Nanobody design against a RelE/ParE family toxin

The target is a type II toxin-antitoxin system RelE/ParE family toxin from Chloroflexota, possibly a single domain of it: MDDWEIESSPEVDAFIVDNAGLSDELIDAIETLKLTEGLPDIGAMEVEPNLFYWLTAGHIVIYRRVAEKKRVRLISIKPDD

The starting binder is a nanobody of 121 residues: EVQLVESGGGLVQAGGFLRLSCELRGSTFIFYTAAWFRQAPGKEREFVAGMNWRGDTEEFVKGRFTISRDNAKSTVYLQMSSLKPEDTAIYFCARGGPNARPPSEGEYDYWGRGTQVTVSS

Predicted structure:
């Protein structure tokens, strides 16, 4: 049964490929958003309605939560430096 | 809505070639494992080939069937060569998470409706 899914873009996907290195840590973290329905237990801050900054896997993941479509829309990812 | 749409099946003579396509619609995240399974009438569905997002492949019909993918087109392919009558089956495309093990049927979240391949002698 289809439930929550990740929406991405070529730009975000390219960042993940270039910055995930040999580790799947960032990919695995993003995948957990399907299980938490875009509401992870720790590290996420809702800065505007349905817009989240999430500190995970050494990065800041910025996403919108589109609950009516059961989608997490990835906006950008930045290193947490 | 996520959908997998297979195409490219049909009737082919033994020794022939087919290329199956599987278009993933409604999802834009490329970090997934894709696979092809097949089911002949009266038989259990069996694994044919799979590919993780890094490009590592696992193929059960070695030397004859090759899986590939084109992320820009959201499409996964099965190149079939030296086809035999025993390859006759409905071929299904499947997609699972980034860590799905290719032969593990239960780890796939989405399945296509299948495309018929019939190999005449």

The site spans a strand carrying the target's Glu5, Ile6, Glu7 and Ser8 and a helical surface running from Asp13 to Lys34. On that surface, the hydrophobic Ile16, Leu22, Ile27 and Ile30 lie among the acidic Asp13, Asp24, Asp28 and Glu31. The starting nanobody lays CDR1 across strand and helices, brings CDR2 to the target's Leu22, Asp24 and Ile27, and reaches from Glu5 to Asp28 with CDR3.

Every structure here is a computed model, and every binding outcome is a prediction drawn from those models. Residues are numbered sequentially along each chain, without an antibody numbering scheme. All substitutions are in the binder, and each round is compared with the working design, the best one so far.

The first round combines Ala34Met, Trp53Leu and Asn99Arg, and is predicted to improve binding. In CDR3, Asn99 hydrogen-bonds to the target's Asp28, whereas the longer, positive Arg99 forms salt bridges with both Asp24 and Asp28. In CDR2, Leu53 keeps the tryptophan's contact with the target's Ile27 and adds Leu22. Position 34 in CDR1 has no steady target contact either way. CDR1 also shifts, with Thr28 gaining a backbone hydrogen bond to the target's Ile6 as Phe29 loses contacts. The charge pairing is a plausible contributor, but the gain belongs to the substitutions as a set, and all three enter the working design.

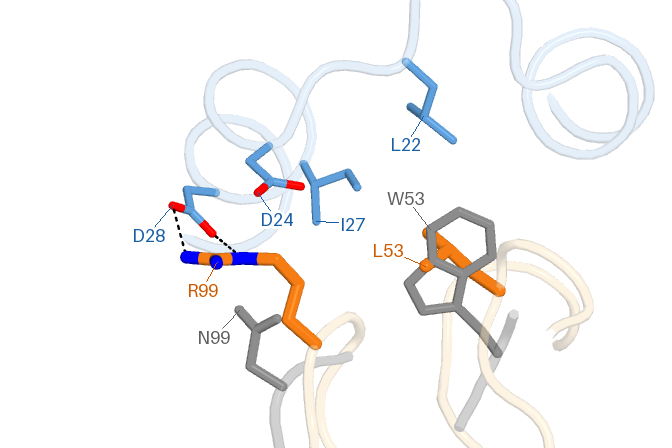
Asn99Arg and Trp53Leu beside the target's Leu22, Asp24, Ile27 and Asp28, with old side chains gray, new ones orange and target residues blue. Only one of the repeated predictions is pictured each time, with dashes for its possible hydrogen bonds; the text goes by what most predictions agree on, which may be fewer bonds.

Tyr110Phe, in CDR3, ranks about the same. Removing the hydroxyl removes a hydrogen bond to the target's Glu5, which the remaining ring only grazes. That bond seems to be worth little, and the working design is unchanged.

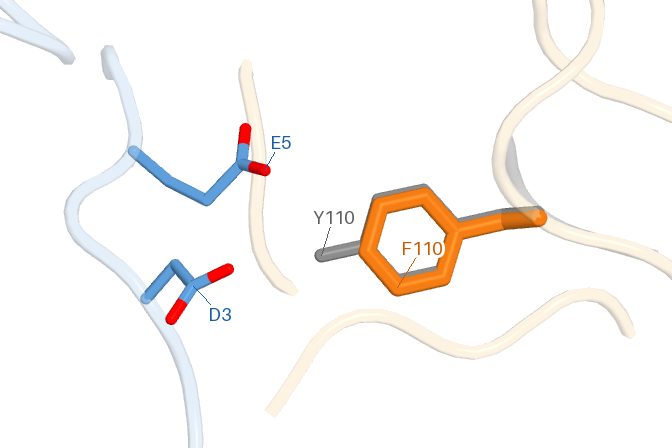
Tyr110Phe near the target's Asp3 and Glu5.

Ser27Gly, in CDR1, is predicted to bind worse. The serine rests against the target's Glu5, while glycine makes no steady contact. Neighboring Thr28 also loses its backbone bond to the target's Ile6 and its packing along the strand. Glycine's flexibility may loosen this stretch of the loop, and Ser27 stays.

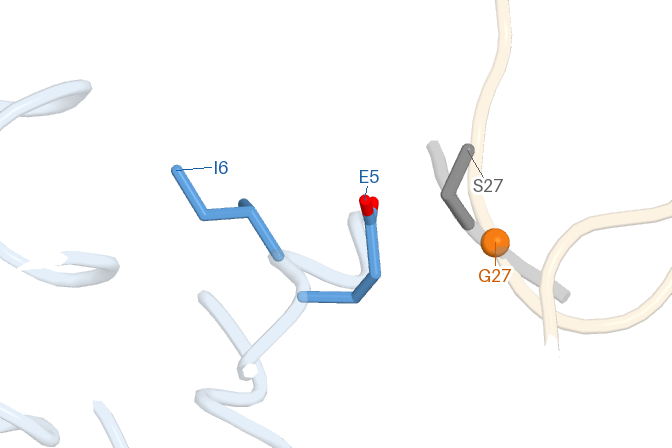
Ser27Gly near the target's Glu5 and Ile6.

With Tyr110Arg, the design ranks better. The tyrosine's hydrogen bond to the target's Glu5 gives way to salt bridges with Asp3 and Glu5. Since phenylalanine made little difference here, the likely benefit is a positive charge that reaches this acidic pair. Arg110 is carried forward.

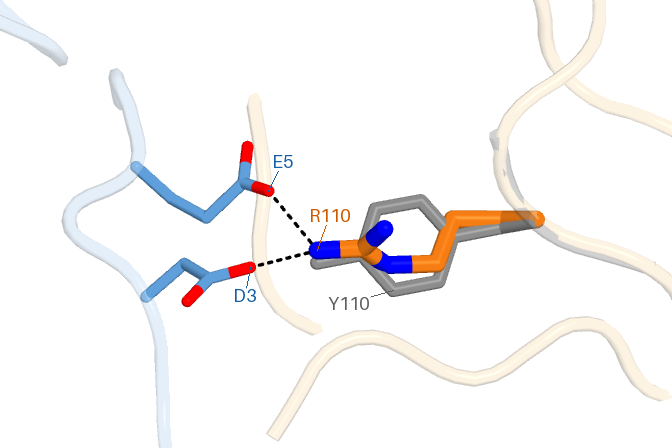
Tyr110Arg with the target's Asp3 and Glu5.

Pro98Ala, Ala100Gly and Arg110Tyr together rank far worse. The model cannot place this binder reliably, so only the old contacts can be read. Pro98 lay against the target's Ile27 and Glu31, Arg110 paired with Asp3 and Glu5, and Ala100 had no steady partner. The round undoes the previous gain and may also make CDR3 more flexible, but these effects cannot be separated. None of the substitutions is kept.

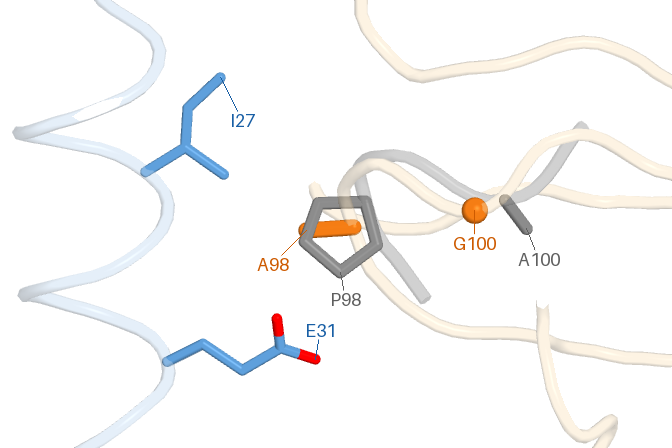
Pro98Ala and Ala100Gly, with the target's Ile27 and Glu31.

Arg99Phe is predicted to impair binding severely. The ring still touches the target's Asp24 and Asp28 and adds Ile27, but the salt bridges are gone, and CDR1 loses some contact with the helices. A nonpolar ring probably covers these carboxylates without compensating for the water it displaces. Arg99 is retained.

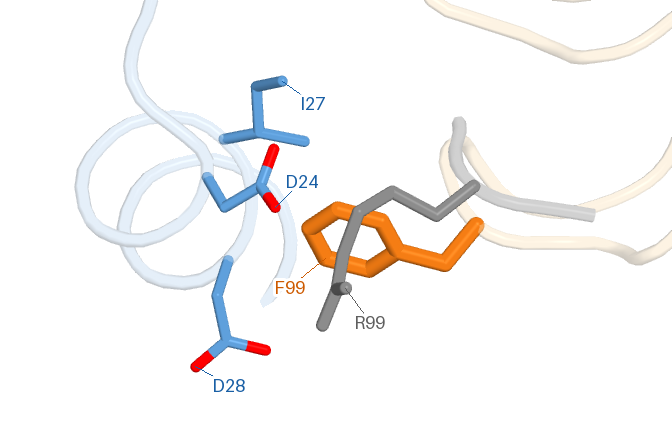
Arg99Phe against the target's Asp24, Ile27 and Asp28.

The next round makes Thr28Leu, Leu53Trp and Arg99Phe, and ranks far worse, with no dependable model of the complex. In the working design, Thr28 hydrogen-bonds to the target's Ile6 backbone and to Ser8, and Leu53 contacts Leu22 and Ile27. Arg99Phe was very costly by itself, so the result says little about the other two substitutions. All are discarded.

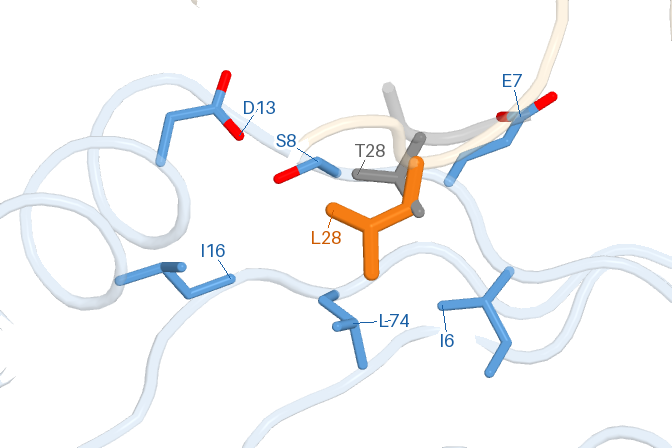
Thr28Leu among the target's Ile6, Glu7, Ser8, Asp13, Ile16 and Leu74.

Pro102Phe, in CDR3, is predicted to bind better. Neither residue touches the target steadily, so direct contact does not explain the gain. Elsewhere, Leu53 picks up the target's Ile16 and a backbone hydrogen bond to Asn19, and the binder's Asp109 forms a salt bridge with the target's Lys34. A change in the shape of CDR3 may reseat the nanobody, though that is an inference. Phe102 joins the working design.

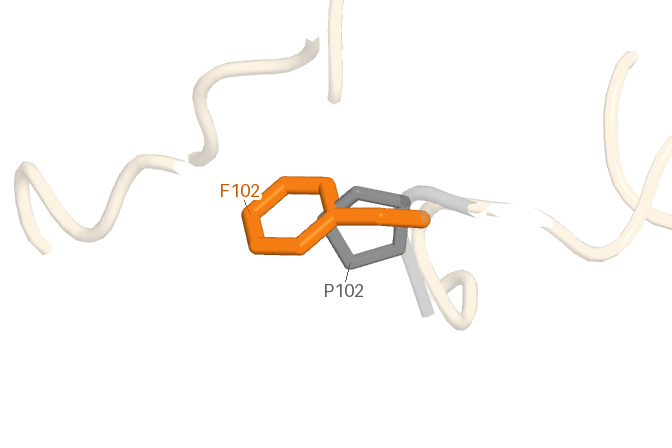
Pro102Phe, with no target residue close enough to be drawn.

Ile30Glu, in CDR1, ranks worse. The isoleucine lies against the target's Asp13 and Ile16. Glutamate keeps those contacts and adds Val17, but brings a negative charge next to Asp13, and several contacts elsewhere fall away. Repulsion and a charged group on a partly hydrophobic patch are the likely costs, so the isoleucine remains.

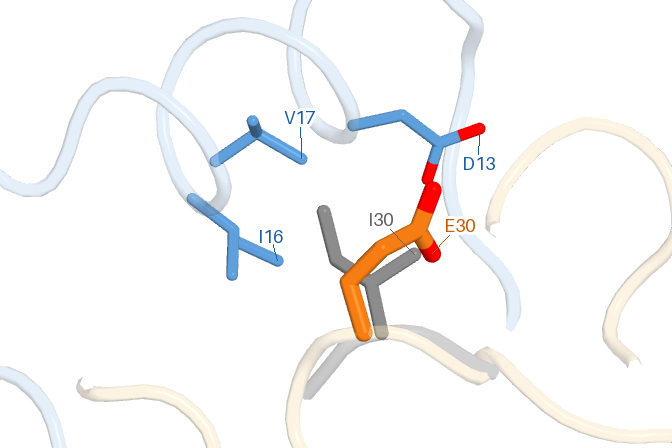
Ile30Glu beside the target's Asp13, Ile16 and Val17.

Combining Leu53Trp, Pro98Ala and Arg110Tyr is predicted to make binding much worse. Trp53 covers the target's Ile16, Leu22 and Ile27 as leucine did, but lacks the backbone bond to Asn19. Ala98 trades proline's packing against the target's Ile27 and Glu31 for a backbone hydrogen bond to Glu31. Tyr110 only brushes Asp3 and Glu5. The lost salt bridges probably account for part of the drop, with the other shares unknown, and the working design stands.

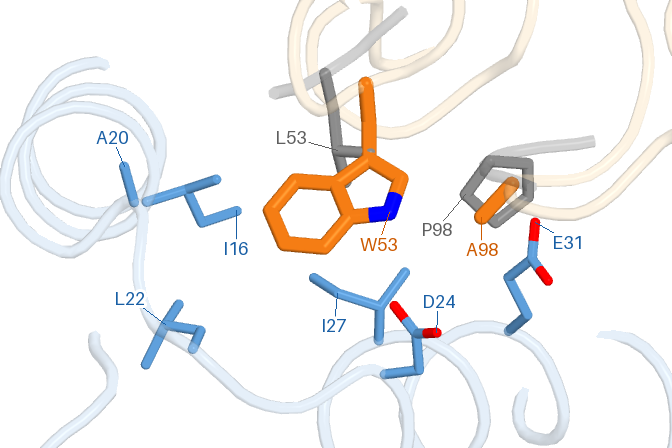
Leu53Trp and Pro98Ala with the target's Ile16, Ala20, Leu22, Asp24, Ile27 and Glu31.

Phe31Leu, in CDR1, is predicted to impair binding. The phenyl ring spans the target's Ile16, Ile27, Ile30 and Glu31, whereas leucine makes only faint contact with the target's Ile30. The binder's Leu53 also loses its hold on Ile16, Asn19 and Leu22. Hydrophobic character alone appears insufficient without the ring's size and shape, and Phe31 is kept.

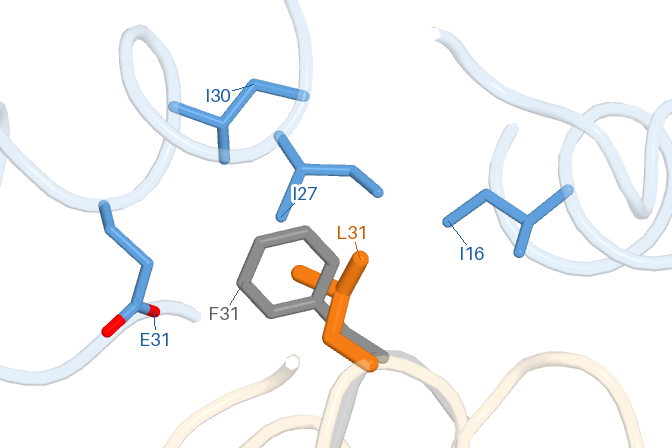
Phe31Leu facing the target's Ile16, Ile27, Ile30 and Glu31.

Gly26Asn, Ile30Val and Arg54Lys leave the ranking about where it was. In CDR1, Asn26 loses glycine's backbone bond to the target's Arg71, while Val30 preserves contact with Asp13 and Ile16. In CDR2, Lys54 rests on the target's Ala20, giving up arginine's hydrogen bonds to Asn19 and the Leu22 backbone and its salt bridge with Asp24. New contacts, including Phe31 with the target's Leu22, may offset these losses. The set is tolerated but not adopted.

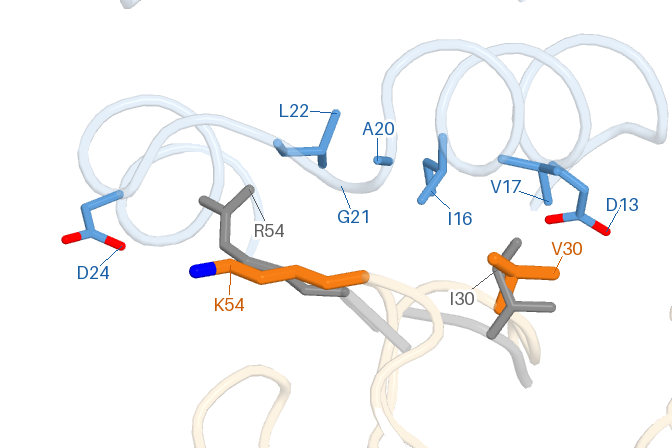
Arg54Lys and Ile30Val with the target's Asp13, Ile16, Val17, Ala20, Gly21, Leu22 and Asp24.

A round of Ser27Gly, Thr28Ile and Arg110Lys ranks far worse, and the binder's position becomes uncertain. All three original residues engage the target's strand, with Ser27 and Arg110 at Glu5 and Thr28 along Ile6 to Ser8. Ser27Gly was already unfavorable alone, and isoleucine lacks threonine's hydroxyl. Lysine keeps the positive charge, but whether it could replace Arg110 by itself is unresolved. Nothing is carried forward.

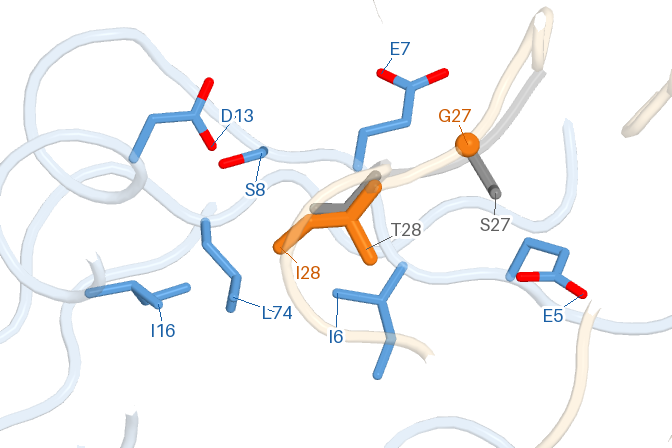
Thr28Ile and Ser27Gly near the target's Glu5, Ile6, Glu7, Ser8, Asp13, Ile16 and Leu74.

Tyr32Phe, in CDR1, makes no appreciable difference to predicted binding. The tyrosine touches and hydrogen-bonds to the target's Glu31, while phenylalanine only skims Glu5 and Lys34. The Glu31 interaction thus looks dispensable, although with no gain the working design keeps Tyr32.

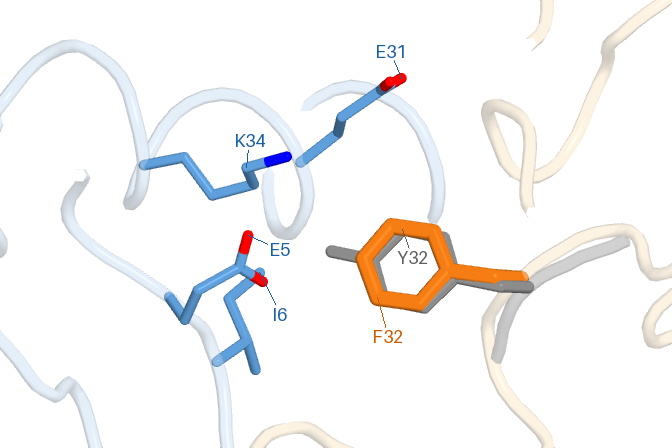
Tyr32Phe near the target's Glu5, Ile6, Glu31 and Lys34.

Ile30Val, Arg95Ser and Arg110Leu are together predicted to bind far worse, and yield no trustworthy arrangement of the complex. Ile30Val was part of a tolerated set, which points toward the CDR3 substitutions. These remove the salt bridges from Arg95 to the target's Glu5 and from Arg110 to Asp3 and Glu5. Relieving the like-charge approach of Arg95 to the target's Lys34 does not rescue the design, and the set is dropped.

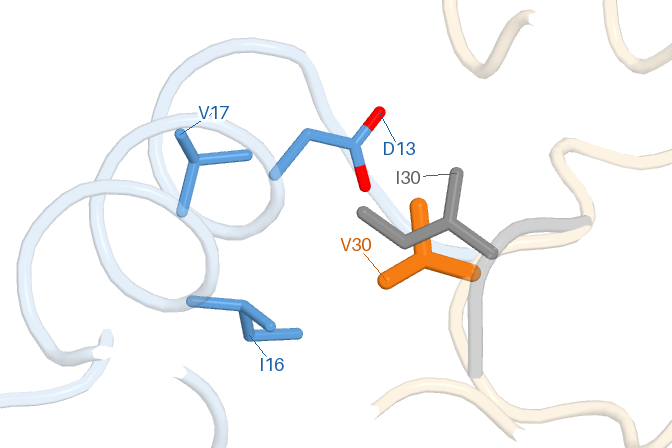
Ile30Val beside the target's Asp13, Ile16 and Val17.

Thr28Glu ranks far worse. Glutamate still touches the target's Glu7 and Ser8, but loses the hydrogen bonds to Ile6 and Ser8 and puts a negative charge near Asp13. The binder's Tyr32 and Leu53 lose hydrogen bonds too. Poorer fit along the strand and charge repulsion probably both contribute, and Thr28 stays.

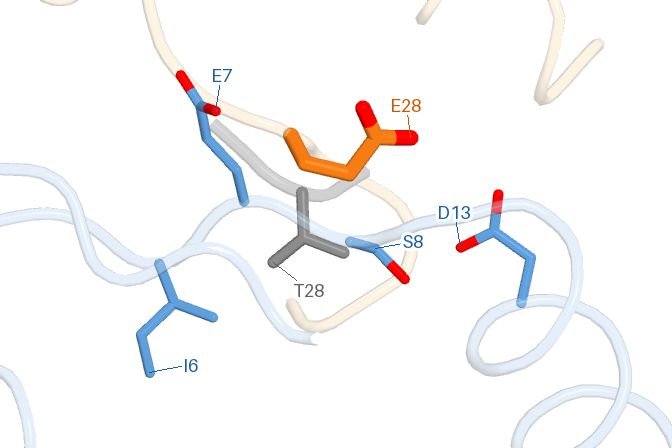
Thr28Glu with the target's Ile6, Glu7, Ser8 and Asp13.

The best design overall carries Ala34Met, Trp53Leu, Asn99Arg, Pro102Phe and Tyr110Arg. It ranks far better than the start, and its interface is modeled with confidence: EVQLVESGGGLVQAGGFLRLSCELRGSTFIFYTMAWFRQAPGKEREFVAGMNLRGDTEEFVKGRFTISRDNAKSTVYLQMSSLKPEDTAIYFCARGGPRARFPSEGEYDRWGRGTQVTVSS

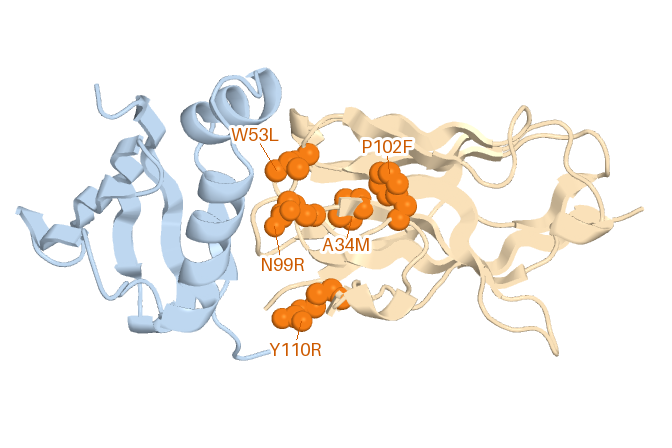
The final complex, with the target pale blue, the binder pale orange and side chains that differ from the start as orange spheres.

For this target, the predictions favor positive charge on the acidic patches. Arginine at binder position 99 pairs with the target's Asp24 and Asp28, and arginine at 110 with Asp3 and Glu5. Arg95 also serves Glu5, though it was never changed alone. The target's hydrophobic patch favors a large ring at binder position 31, flanked by an aliphatic residue at 30 and by Leu53 and Pro98, the last two tested only in combinations. Along the strand, the models favor Ser27 and the small, hydrogen-bonding Thr28. Phe102 helps without a direct contact, while the hydroxyl of Tyr32 and the Arg54 contacts appear more negotiable. The predictions argue against acidic residues at 28 or 30 near the target's Asp13, glycine at 27, shrinking Phe31 to leucine, and replacing the arginines at 99 and 110 with uncharged side chains.